Engineer: The target is a VapC family toxin of a type II toxin-antitoxin system from Cyanophyceae: MNVYVVDTHALAWFIGEDSRLSLQAEKILKGGELGTTQVLVPTLVLAEITHLVQKKRINVGIETVIERIDQSNGFTIIAFDFPILKAMLELPDCWDIHDRIIAATSLYYQAVLITRDNILRSYKNLNTIWD

The starting antibody Fv, numbered sequentially along each chain, is: VH: EVQLQESGPGLVKPSQSLSLTCTVTGYSITGRADWNWLRQLPGNKLEWMGYINYSGGTNYNPSLKRRISITRDTSKNQFFLQLNSVTTEDTATYYCARITSEGGGGMDYWGQGTSVTVSS VL: DIQMTQTTSSLSASLGDRVTISCRASQDINNYLNWYQQKPDGTVKLLIYYATSLASGVPSRFSGSGSGTDYSLTISNLDQDDIATYFCQQDLYYPFTFGGGTKLEIK

Analyst: The structures are models, so every effect on binding is a prediction rather than a measurement.

Engineer: What happens with heavy-chain N59Y in CDR-H2 and light-chain L92D in CDR-L3?

Analyst: This mutant scores far above the start and becomes the reference. The start has no reliably modelled binding position. Now heavy-chain Tyr59 rests against target Asn59, and light-chain Asp92 forms a salt bridge with target Arg57. Either change could help anchor that target loop.

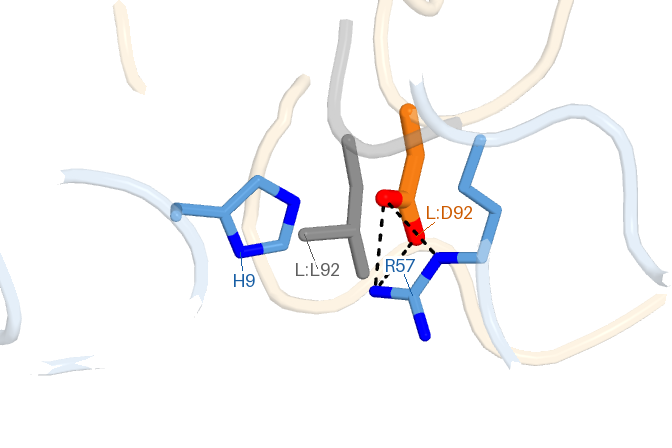
Light-chain L92D near target His9 and Arg57, with the old side chain gray, the new one orange and target residues blue. Each close-up shows one of several predicted models, with close polar atoms joined by dashes; the text counts only contacts that most of the models share.

Engineer: And heavy-chain S55G in CDR-H2 with light-chain Y32F in CDR-L1?

Analyst: The pair scores above the reference and is kept. Heavy-chain Gly55 gives up serine's hydrogen bond to target Glu17. Light-chain Phe32 loses the hydroxyl's bond to target His9 but still packs against His9 and Trp13. Meanwhile, heavy-chain Asp34 and Asn53 gain bonds to the target backbone, and heavy-chain Arg32 loses one. The interface may settle better, though neither change can be credited alone.

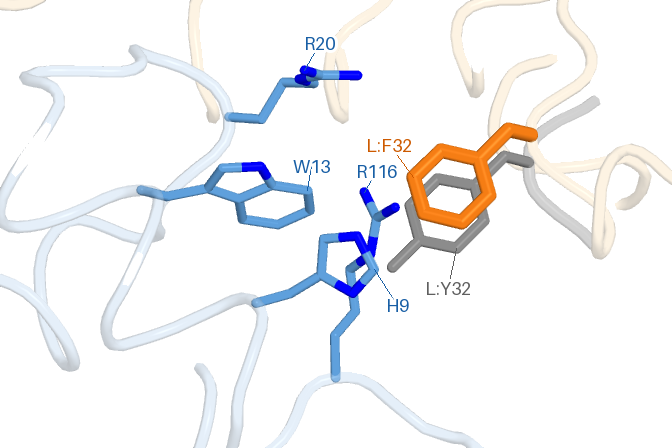
Light-chain Y32F with target His9, Trp13, Arg20 and Arg116.

Engineer: What about D92L and Y93V, both in light-chain CDR-L3?

Analyst: That scores below the reference, which stands. Leu92 touches target Arg57 but cannot pair with its charge. Val93 contacts target Lys56 and Arg57, where the tyrosine lay against Lys55 and Arg57. The lost salt bridge is a plausible cost, as is the missing ring.

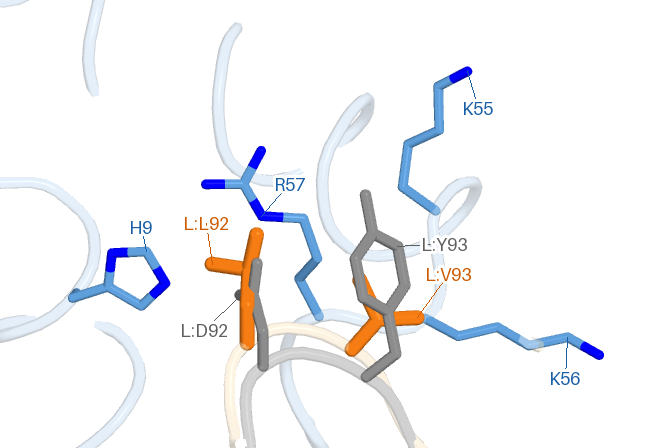
Light-chain Y93V and D92L with target His9, Lys55, Lys56 and Arg57.

Engineer: How does heavy-chain D34N in CDR-H1 fare?

Analyst: It scores above the reference and replaces it. The aspartate sat close to target Asp18, negative against negative. Neutral asparagine hydrogen-bonds to Asp18 and keeps the bonds to target Ser19, while light-chain Tyr94 gains one to target Asn59. Turning repulsion into a hydrogen bond probably explains the gain.

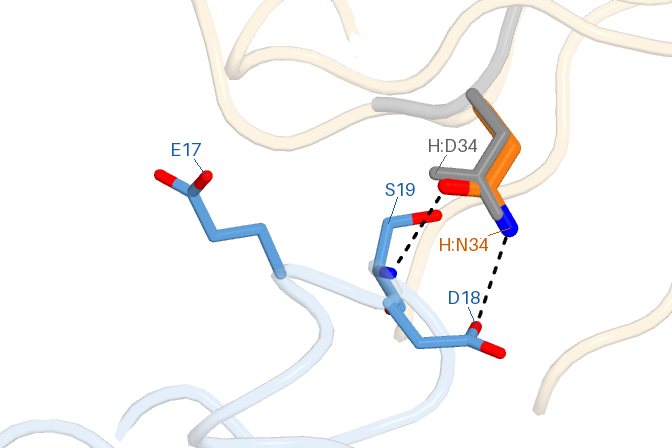
Heavy-chain D34N beside target Glu17, Asp18 and Ser19.

Engineer: Next is heavy-chain N53R in CDR-H2 with light-chain D92E.

Analyst: Together they score far below the reference and are dropped. Heavy-chain Arg53 keeps the bond to the backbone of target Gly16, but packs against Asp18 instead of Glu17. Light-chain Glu92 retains the salt bridge to target Arg57 and adds a bond to His9. However, light-chain Tyr94 loses its bonds to target Asp18 and Asn59, suggesting that the longer side chains disturb their surroundings.

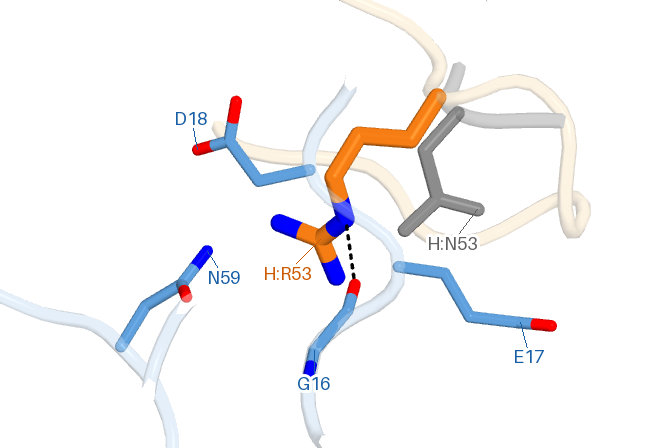
Heavy-chain N53R with target Gly16, Glu17, Asp18 and Asn59.

Engineer: What do heavy-chain I99T in CDR-H3 and light-chain F96E in CDR-L3 do?

Analyst: They score far below the reference, so it stays. Heavy-chain Thr99 preserves the backbone bond to target Ser19. Light-chain Phe96 packed against target Arg20, whereas the glutamate finds no stable target contact despite its complementary charge. Losing the ring may be the problem, though threonine could contribute.

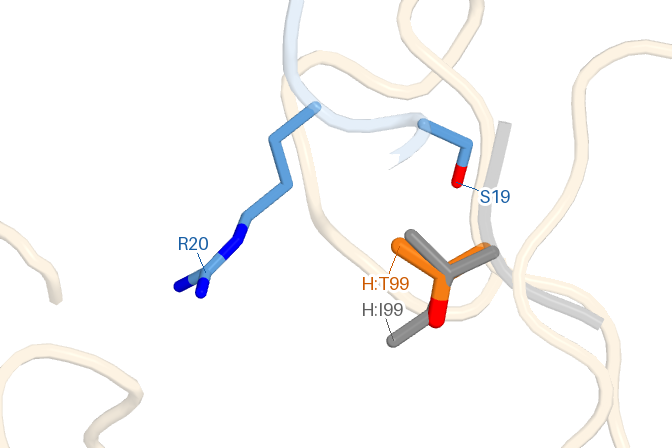
Heavy-chain I99T near target Ser19 and Arg20.

Engineer: And heavy-chain G105Y in CDR-H3 with light-chain Y50V in CDR-L2?

Analyst: This mutant scores below the reference and is set aside. Where glycine only grazed target Arg20, heavy-chain Tyr105 packs against Arg20 and Arg116 and hydrogen-bonds to Trp130. But light-chain Val50 hardly reaches target Arg116 and Asn118, which its tyrosine covered. The heavy-chain Gly104 backbone bond to Arg116 and the light-chain Asp91 salt bridge to Arg20 also disappear. The losses apparently outweigh the new contacts.

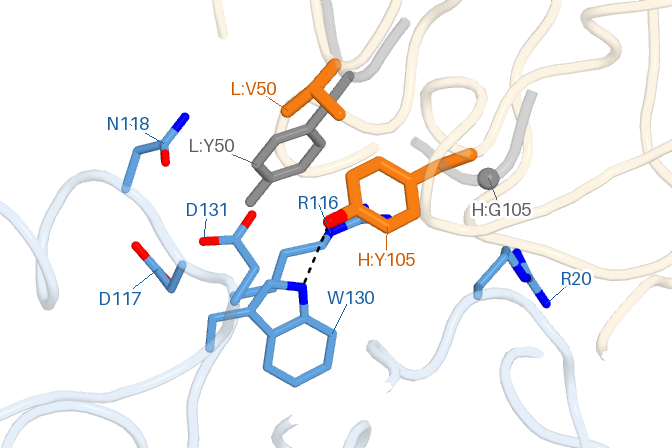
Heavy-chain G105Y and light-chain Y50V with target Arg20, Arg116, Asn118 and Trp130.

Engineer: What does light-chain D92E do alone?

Analyst: Even alone, it scores far below the reference, which we keep. Glutamate again pairs with target Arg57 and bonds to His9, while light-chain Tyr94 loses its bond to target Asn59. The charge is unchanged, so the extra methylene probably upsets the loop's fit. This change could account for the earlier drop without heavy-chain N53R.

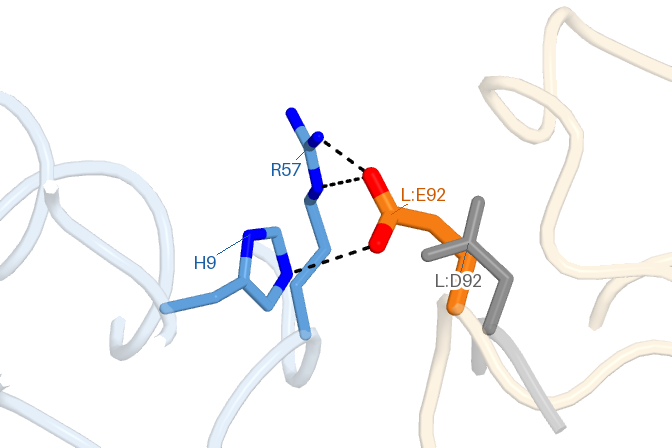
Light-chain D92E with target His9 and Arg57.

Engineer: How about light-chain D92G?

Analyst: Glycine also scores far below the reference and is discarded. A backbone hydrogen bond to target Arg57 replaces the salt bridge, and the loop may become more flexible. Taken with glutamate, this suggests the position needs both aspartate's charge and its length.

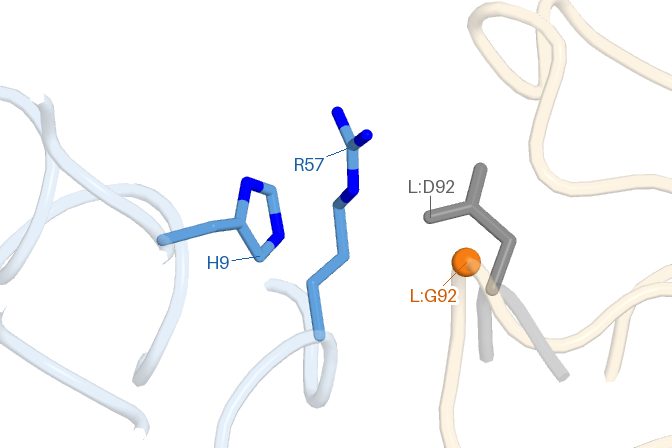
Light-chain D92G with target His9 and Arg57.

Engineer: Suppose the heavy chain takes G55K and G105W.

Analyst: The result scores far below the reference and is not kept. The glycines only brushed target Glu17 and Arg20, respectively, and the mutant has no dependable binding position. Bulk may crowd either site, but there are no trustworthy contacts to explain the drop.

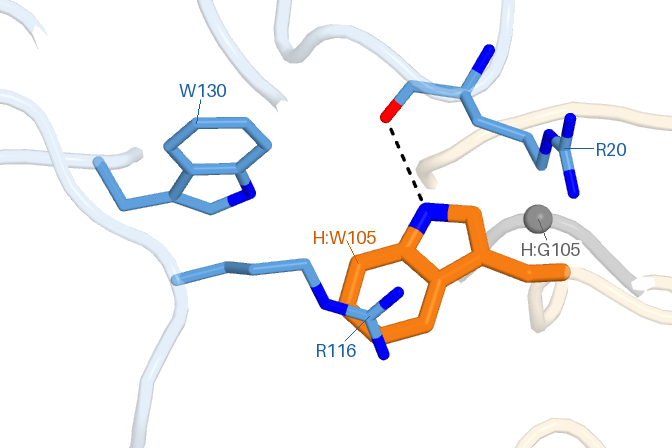
Heavy-chain G105W with target Arg20, Arg116 and Trp130.

Engineer: What about light-chain Y50D with D92E?

Analyst: The reference holds, as these score far below it. Asp50 trades tyrosine's packing against target Arg116 and Asn118 for a salt bridge to Arg116, and heavy-chain Gly104 loses its bond there. Light-chain Glu92 behaves as before, with Tyr94 again losing its bond to target Asn59. Since D92E is costly by itself, we can only say that the new salt bridge fails to rescue it.

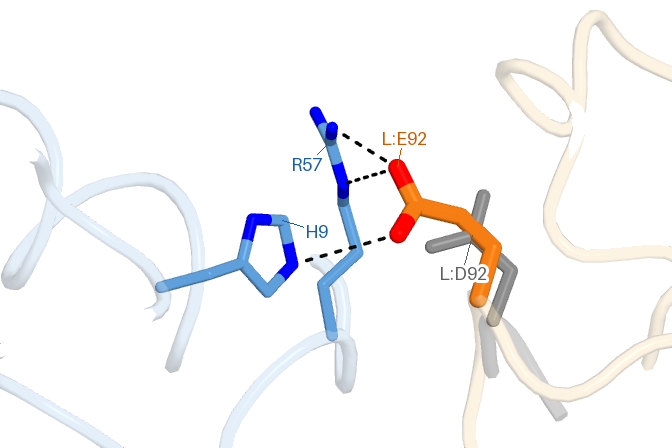
Light-chain D92E beside target His9 and Arg57.

Engineer: And heavy-chain N34D with light-chain Y94S in CDR-L3?

Analyst: Their score falls far below the reference, and neither is carried forward. Heavy-chain Asp34 restores the like-charge encounter with target Asp18. Light-chain Tyr94 hydrogen-bonded to target Asp18, Arg20, Asn59 and the Lys56 backbone, and packed along Arg57, Ile58 and Asn59. Serine keeps only the Arg57 contact. Both changes probably hurt, despite new target contacts from heavy-chain Arg32 and Tyr59.

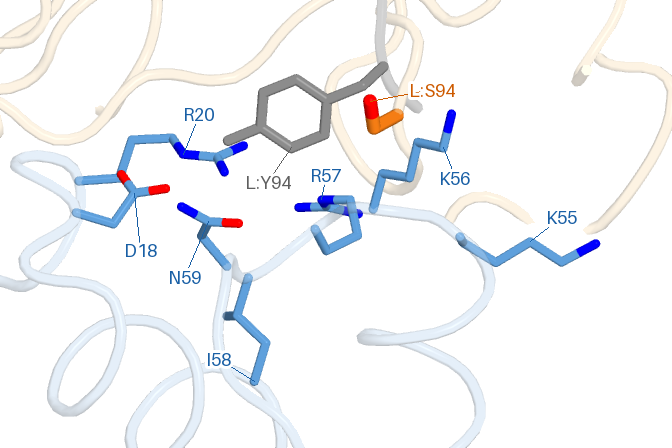
Light-chain Y94S with target Asp18, Arg20 and Lys55 through Asn59.

Engineer: How do heavy-chain G55T and light-chain Y50F compare?

Analyst: They score far below the reference, leaving it in place. Heavy-chain Thr55 bonds to and packs against target Glu17, while heavy-chain Asn53 swaps its packing there for a bond to the Glu17 backbone. Light-chain Phe50 keeps target Arg116 but loses Asn118. Glycine's flexibility or tyrosine's hydroxyl may matter, though the contacts hardly explain so large a drop.

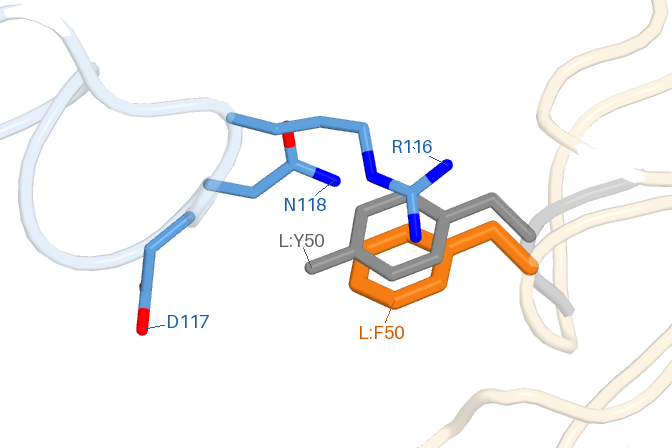
Light-chain Y50F with target Arg116, Asp117 and Asn118.

Engineer: What about heavy-chain S101R in CDR-H3 with light-chain Y93H?

Analyst: This combination scores far below the reference and is left out. Heavy-chain Arg101 merely retains serine's backbone bond to target Ser19 and contact with Ser22. Light-chain His93 keeps target Arg57 but loses Lys55. Light-chain Tyr94 also loses its bond to target Asn59, and heavy-chain Asn53 its packing on Glu17. Either change could be unsettling the fit.

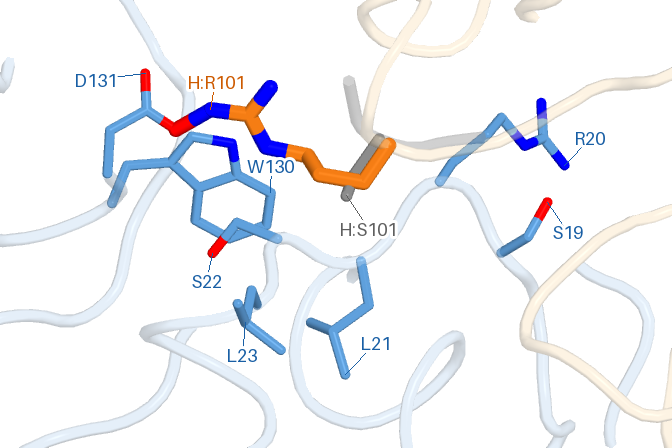
Heavy-chain S101R with target Ser19 through Leu23, Trp130 and Asp131.

Engineer: Which design comes out best?

Analyst: The standing reference, with heavy-chain D34N, S55G and N59Y and light-chain Y32F and L92D. It scores far above the start and has a confidently predicted interface: VH: EVQLQESGPGLVKPSQSLSLTCTVTGYSITGRANWNWLRQLPGNKLEWMGYINYGGGTYYNPSLKRRISITRDTSKNQFFLQLNSVTTEDTATYYCARITSEGGGGMDYWGQGTSVTVSS VL: DIQMTQTTSSLSASLGDRVTISCRASQDINNFLNWYQQKPDGTVKLLIYYATSLASGVPSRFSGSGSGTDYSLTISNLDQDDIATYFCQQDDYYPFTFGGGTKLEIK

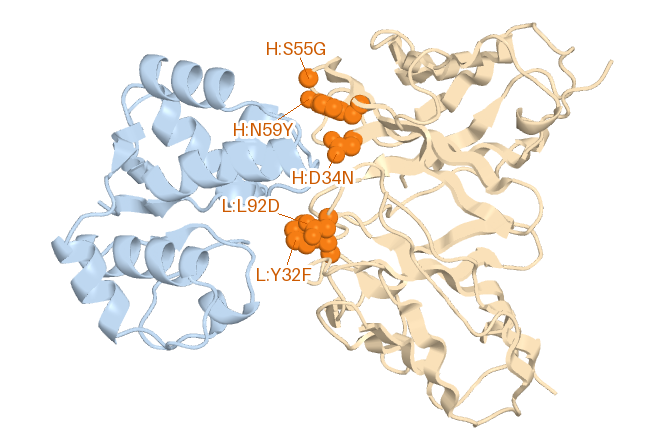
The final complex, with the target pale blue, the binder pale orange and side chains that differ from the start as orange spheres.

Engineer: What does this target want from a binder?

Analyst: The predictions favor neutral hydrogen-bonding partners for the target's Gly16 to Ser19 stretch, notably heavy-chain Asn34 and Asn53, with backbone bonds from CDR-H3. Charges pair at specific spots: light-chain Asp91 with target Arg20, light-chain Asp92 with target Arg57, and heavy-chain Arg32 with target Glu26.

Aromatic rings carry much of the rest. Light-chain Tyr94 links two target loops, supported by light-chain Tyr93 and Phe96 and heavy-chain Tyr54 and Tyr59. Light-chain Phe32 covers target His9 and Trp13, and light-chain Tyr50 covers target Arg116 and Asn118.

The models argue most clearly against a negative charge beside target Asp18 and against lengthening or removing the light-chain Asp92 side chain. More tentatively, since these changes come in pairs, they favor keeping the rings and leaving heavy-chain positions 55 and 105 as glycine.